Binding a chagasin domain from Janibacter

A phenylalanine on a target loop marks this site, with strands, a short helix and several charged side chains nearby. The target is a proteinase inhibitor I42 chagasin domain-containing protein from Janibacter, and its partner is a 72-residue minibinder.

Target: MTLRTNVVVGVLALTLSACSSVRLGGQDPTDELPSPSEAMQQAGLELPAGATDVTITSSDLPDREHAWALAFTAPRVEAEAVCEPMGGAGRQSFVPKMHQELLGDVEAGPETRGCSASTGNGGLWGRFVLIEPGDPATVHVSLQQLTR

Starting binder: MSEKDEKMIFRKALKEVRKGKKKFKVKDSEGNEYEMSLKMMIKLGKKEFASFKMKDADGRAQELFVLISEIE

Predicted complex (target, then binder):
């Protein structure tokens, strides 16, 4: 029994390396989740190299081809840099209603920063980033590709 | 800008766009001024979206999608 337990641990390690959609944790049986890095890149953003505790979920929102919510923790400088393709991070004291719909109970406040853009990487993308105060910082990302 | 100001600001912005203005200024309830312009207006099925460019007093710009039915 102990030797079989060691083999099972080895198989679990292989499955973690083999399929990015499995490691992302969301239960959405209608969608195949991309890796967090792939999702960010499709919307014209980059996941920081120093990102930890990375999650991605997919939602089935009307009129969206994709609706991905990401969260991660990163060193402050890297968290702020997520916004560079959208003109840089600044004060972000609200979550736009469109992105609140995807992000759920994520809240902006007087010290949160972020960015928002309406296009990315050749598509009709709503892109929103909220960066919590602190270092390291928690970052929330809403990526929504609109359908025609 | 507060959550309750979002609807007011984009409602004002839509009014300016419908008057034919390309670039215009709006204020929130605290007196903060934003320079805004329409980037695009998109109809997707029954829903109509507008994308606005918005610049605050510090010169920081962002672009926001809004669902028009939610601001009218």
């Amino acid at each position: 029994m102990t030797l079989r337990t060691n083999v099972v641990v080895g198989v679990l390690a292989l499955t973690l390396s083999a399929c990015s959609s499995v490691r992302l944790g969301g239960q959405d049986p209608t969608d195949e989740l991309p890796s967090p890095s792939e999702a960010m890149q499709q919307a014209g953003l980059e996941l920081p190299a120093g990102a930890t505790d990375v999650t991605i979920t997919s939602s089935d929102l009307p009129d969206r081809e994709h609706a991905w919510a990401l969260a991660f923790t990163a060193p402050r400088v890297e968290a702020e840099a997520v916004c560079e393709p959208m003109g840089g991070a600044g004060r972000q004291s609200f979550v736009p209603k469109m992105h609140q719909e995807l992000l759920g109970d994520v809240e902006a406040g007087p010290e949160t920063r972020g960015c928002s853009a309406s296009t990315g990487n050749g598509g009709l993308w709503g892109r929103f980033v909220l960066i919590e105060p602190g270092d390291p910082a928690t970052v929330h990302v809403s990526l929504q590709q609109l359908t025609r | 800008m507060s959550e309750k100001d979002e609807k007011m600001i984009f409602r004002k912005a839509l009014k300016e766009v419908r008057k034919g203005k390309k670039k215009f200024k709006v204020k929130d309830s605290e007196g903060n001024e934003y320079e805004m312009s329409l980037k695009m207006m998109i109809k997707l099925g029954k829903k109509e979206f507008a994308s606005f460019k918005m610049k605050d007093a510090d010169g920081r710009a962002q672009e926001l999608f809004v669902l028009i039915s939610e601001i009218e």

All structures and shifts in binding here come from computation, not experiment. Every replacement is in the binder, and each round is compared with the parent, the best design so far.

Round 1. What does E6L do in the first helix? Prediction: it greatly diminishes binding. The parent's glutamate rests on target F94 and hydrogen-bonds to the backbone of target K97. Leucine cannot form that bond, a plausible cause, although the variant's placement is uncertain.

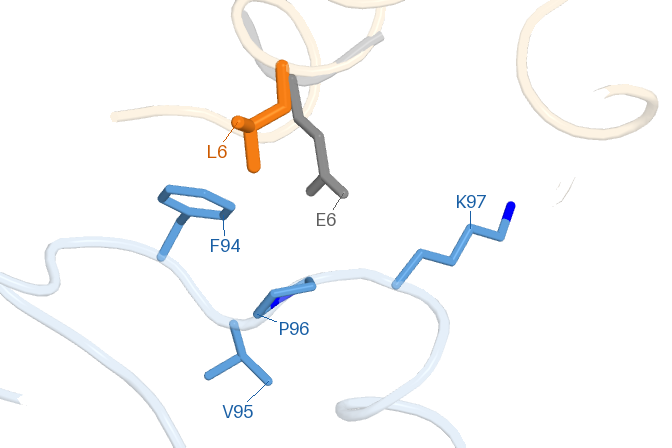
E6L is overlaid on the parent's pose near target F94, P96 and K97, with the old side chain gray, the new one orange and target residues blue. In every panel, a dashed line is a polar contact in that particular model; only those that persist from model to model count as bonds in the text.

Round 2. How does the charge reversal E63R fare in strand 4? Prediction: binding is reduced. Binder E63 pairs its backbone with target S116 and A117 and hydrogen-bonds to target S118. Arginine may suit this polar arrangement poorly, but no reliable pose shows how.

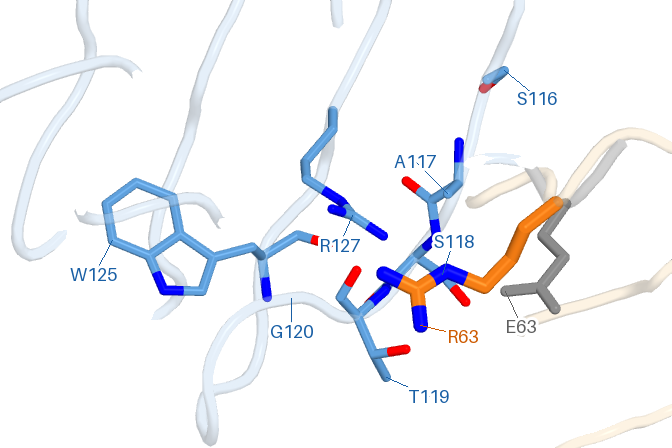
E63R is overlaid on the parent's pose beside target S116, A117 and S118.

Round 3. What follows from R60F, also in strand 4? Prediction: binding is greatly improved, and this variant becomes the parent. Arginine touches target G90 and hydrogen-bonds to the backbone of target G114. Phenylalanine gives up that bond but lies across target A89, G90 and R91. A flat ring probably fits well where glycine leaves the loop's backbone accessible.

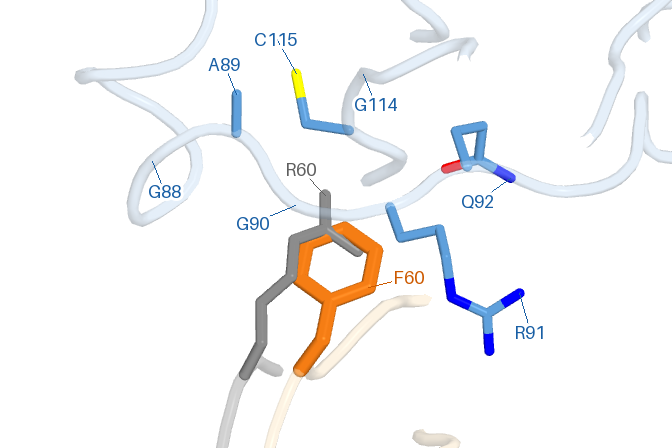
R60F is shown with target A89, G90, R91 and G114.

Round 4. Does M40S in strand 2 alter binding? Prediction: binding falls sharply. Methionine only grazes target T119, G120 and L124, and serine makes no lasting contact. Such light contacts hardly explain the loss; methionine may also support the binder's fold.

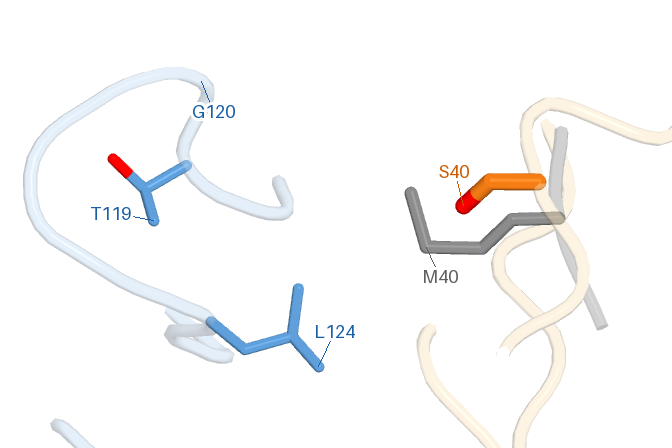
M40S appears near target T119, G120 and L124.

Round 5. What is the effect of K39S/I42L, both in strand 2? Prediction: the pair greatly diminishes binding. Serine loses lysine's hydrogen bond to the backbone of target S118, while leucine retains isoleucine's contact with target L124. Bonds from binder Q62 to target Q92 and from binder E63 to the target S118 backbone also disappear. These polar losses may be responsible, but the two replacements are not separated.

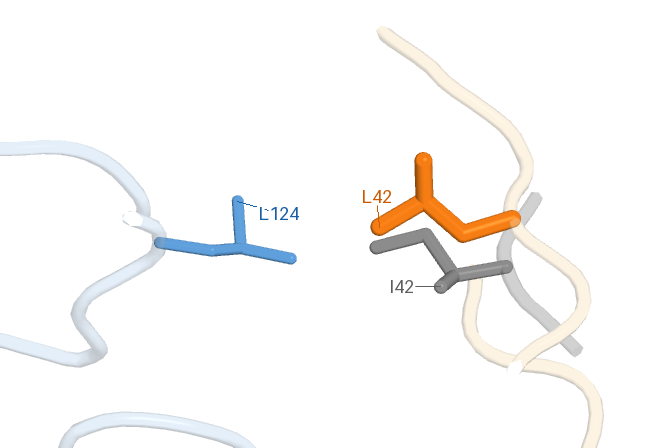
I42L is drawn beside target L124.

Round 6. And I42E on its own? Prediction: binding is much reduced. Isoleucine sits against target L124, whereas glutamate scarcely reaches it, and binder L64 loses contact with target P96. A charged group is probably a poor neighbour for the target's leucine.

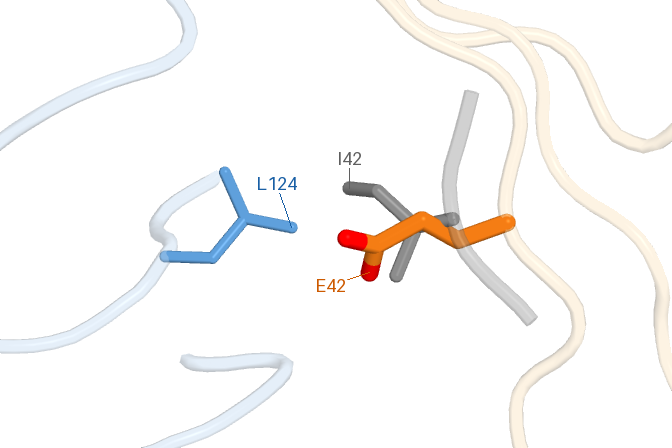
I42E is shown with target L124.

Round 7. How does M1Y/Q62V, at the N-terminus and in strand 4, compare? Prediction: binding drops steeply. In the parent, M1 touches target F94, while Q62 hydrogen-bonds to target Q92 and leans on target S116. Valine's side chain cannot hydrogen-bond, but with two replacements and no dependable pose, the cause stays open.

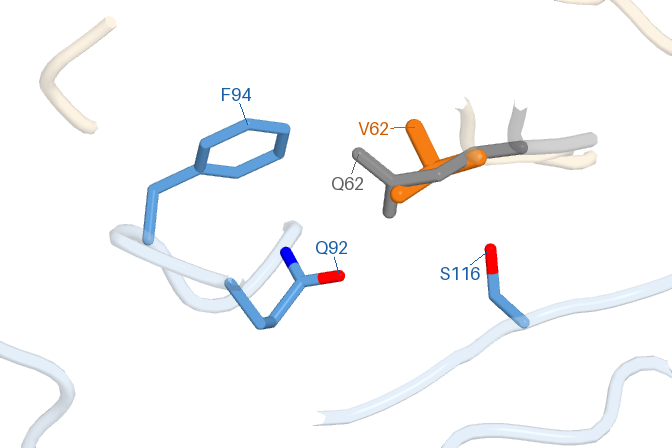
Q62V appears with target Q92, F94 and S116.

Round 8. What happens when E63Y puts a ring in strand 4? Prediction: binding is greatly reduced. The parent's glutamate lies along target S116 to S118, bonding to both serines. Tyrosine may be too bulky there, though the variant cannot be placed with confidence.

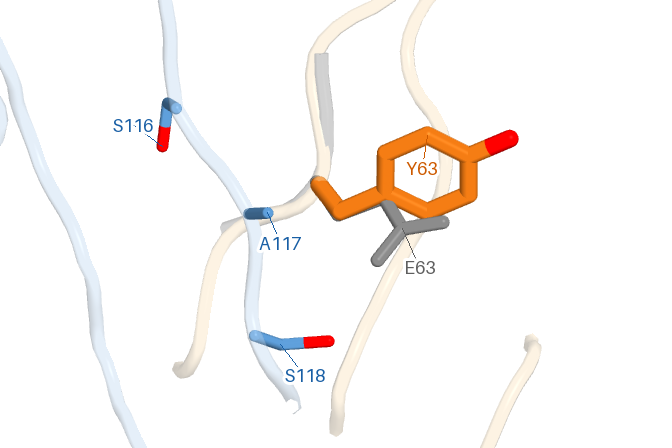
E63Y is drawn with target S116, A117 and S118.

Round 9. What does K39L do alone? Prediction: it strongly diminishes binding. Lysine's hydrogen bond to the backbone of target S118 goes, and leucine finds no steady partner. As with serine in round 5, the likely shortfall is a hydrogen-bond donor with enough reach.

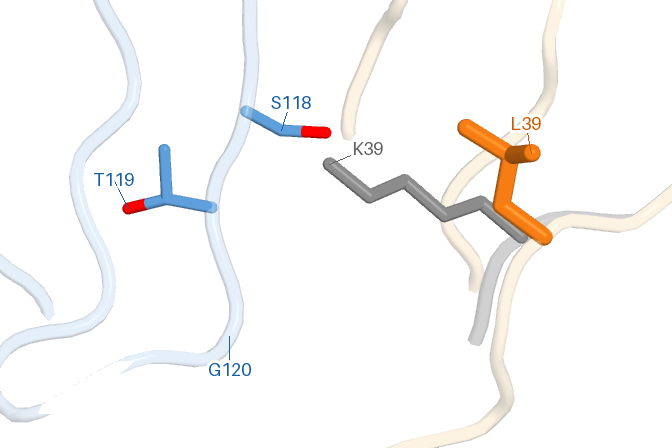
K39L is shown near target S118, T119 and G120.

Round 10. How does strand 2 respond to K39Y/L44H? Prediction: binding is far weaker. The parent's K39 bonds to the target S118 backbone, and its L44 lies against target L146 and R148. The variant has no trustworthy pose. Losing lysine could suffice, given round 9, so histidine's share is unknown.

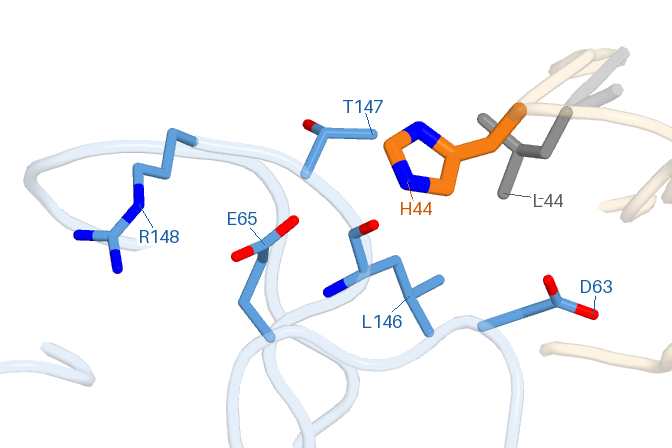
L44H appears among target D63, L146, T147 and R148.

Round 11. Does the isomer swap L64I in strand 4 matter? Prediction: binding is improved, and I64 joins F60 in the parent. Both side chains touch target F94 and P96, so the contacts offer no explanation. Isoleucine branches close to the backbone, which may steady the strand.

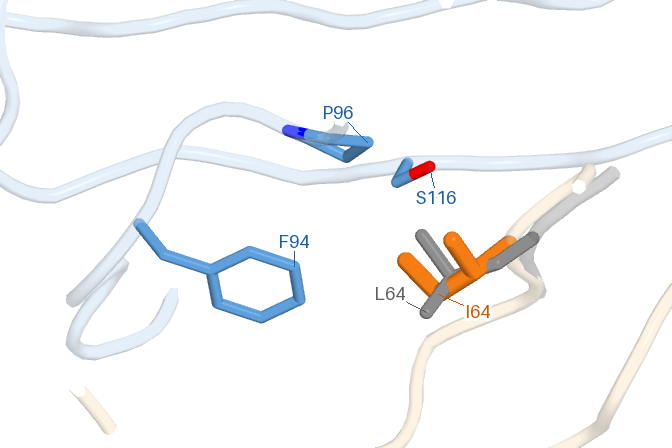
L64I is shown with target F94, P96 and S116.

Round 12. What comes of shortening an acid with E63D? Prediction: binding is reduced. Aspartate keeps the backbone pairing with target S116 but loses the hydrogen bonds to target S118. Binder K47 also loses its salt bridge to the target's own D63, while binder F65 gains contact with target L124. Glutamate's reach appears to matter, since charge alone does not substitute.

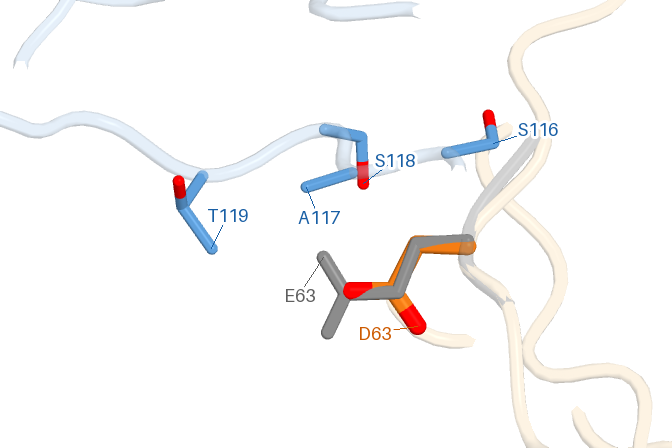
E63D is drawn beside target S116, A117, S118 and T119.

Round 13. How does F49E fare in strand 3? Prediction: it greatly diminishes binding. Phenylalanine merely brushes target R64, and the variant's position is unresolved, so contacts do not account for this. The ring may help hold the binder's shape.

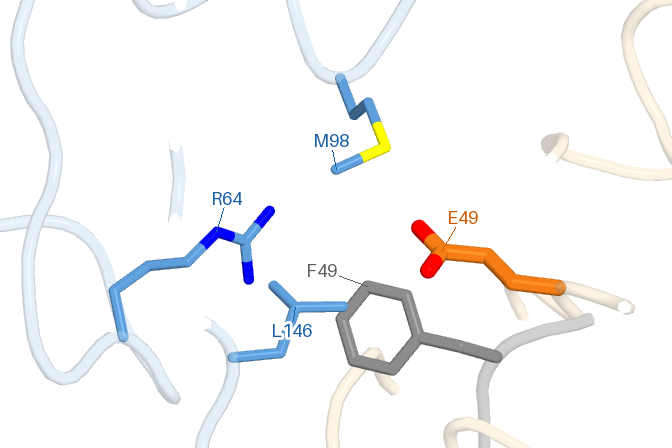
F49E appears near target R64, M98 and L146.

Round 14. What about M54L, in the same strand? Prediction: binding is essentially unchanged, and the parent stays. Leucine lacks methionine's contact with target F94, and binder Q62 no longer leans on target S116. Both contacts seem dispensable here.

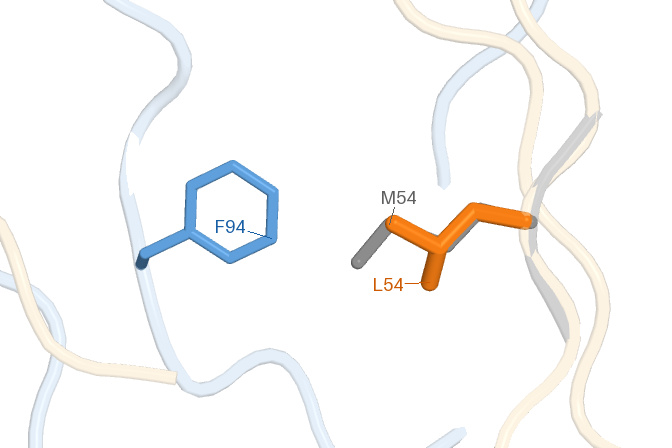
M54L is shown beside target F94.

Round 15. What does L44T/E70Q do, in strand 2 and the C-terminal loop? Prediction: binding stays about level, and neither replacement is kept. Threonine trades leucine's packing against target D63, L146 and R148 for a hydrogen bond to the target T147 backbone; glutamine still touches target K97. Among other shifts, binder K47 loses its salt bridge and binder F49 meets target R64 and M98. Gains and losses may cancel.

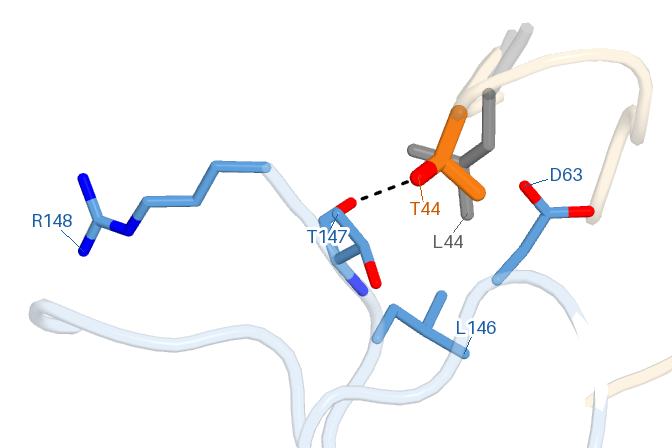
L44T is drawn with target D63, L146, T147 and R148.

Round 16. What follows from M1I at the N-terminus? Prediction: binding is about the same, so methionine remains. Either residue touches target F94 and bonds through its backbone to target S93, suggesting that both hydrophobic side chains serve.

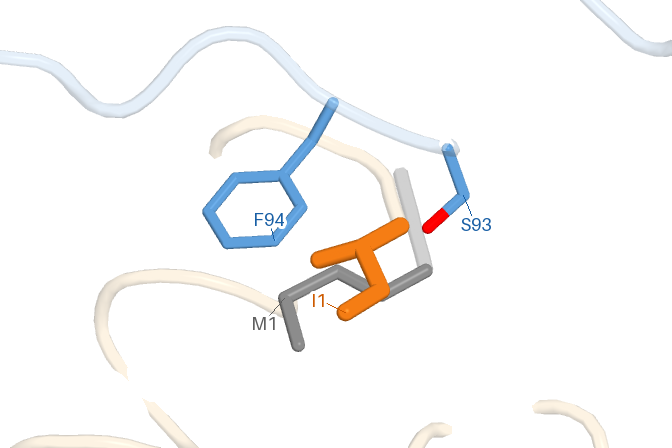
M1I appears with target S93 and F94.

Round 17. How does F65I/E70D, in strand 4 and the C-terminal loop, compare? Prediction: the pair boosts binding and is carried forward. Isoleucine keeps phenylalanine's contacts with target M98 and S118 but leaves target G126 and L146, and binder I42 now reaches that leucine. Aspartate still touches target K97 and adds a salt bridge to it. The charge pair, the repacking or both could explain the gain.

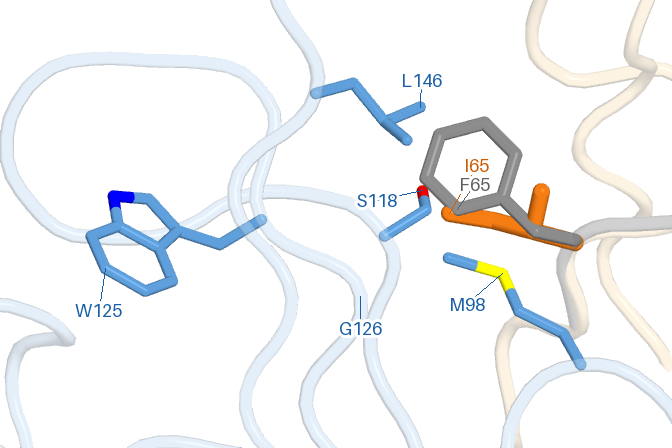
F65I is shown among target M98, S118, G126 and L146.

Round 18. What is the effect of F10W/F60V, in the first helix and strand 4? Prediction: binding is greatly reduced. Tryptophan touches target F94 as phenylalanine does. Valine contacts only target G90, where the ring also covers target A89 and R91. That lost coverage is a likely cause, consistent with round 3, although the larger tryptophan may contribute.

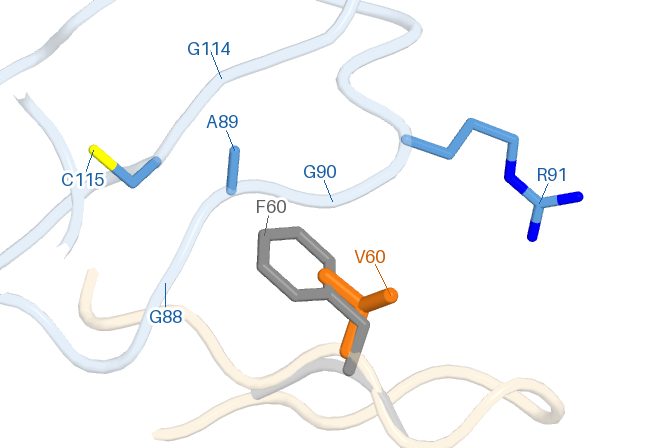
F60V is drawn beside target A89, G90 and R91.

The best design is that of round 17, carrying R60F/L64I/F65I/E70D, and its predicted binding is greatly improved over the start.

Final binder: MSEKDEKMIFRKALKEVRKGKKKFKVKDSEGNEYEMSLKMMIKLGKKEFASFKMKDADGFAQEIIVLISDIE

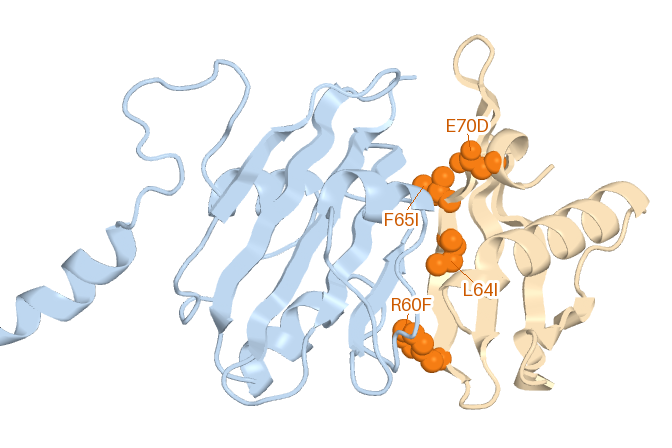
The final complex shows the target in pale blue and the binder in pale orange, with orange spheres for side chains that differ from the start.

The predictions favor an interface built on binder strand 4: an aromatic ring at position 60 over target A89 to R91, glutamate at 63 bonded to target S116 and S118, and isoleucine at 64 against target F94 and P96. Binder I65 near target M98 and binder D70 opposite target K97 are favored as a pair. In support, they favor binder glutamate at 6, a long donor such as lysine at 39, and hydrophobic side chains at 40, 42 and 49. Binder positions 1 and 54 accept the conservative replacements tried, and 44 accepts threonine alongside E70Q. For predicted binding, the changes to avoid are shortening, enlarging or reversing the charge of binder E63, stripping the polar groups from 6 or 39, and putting serine at 40 or an acid at 42 or 49, even where the original side chain hardly meets the target.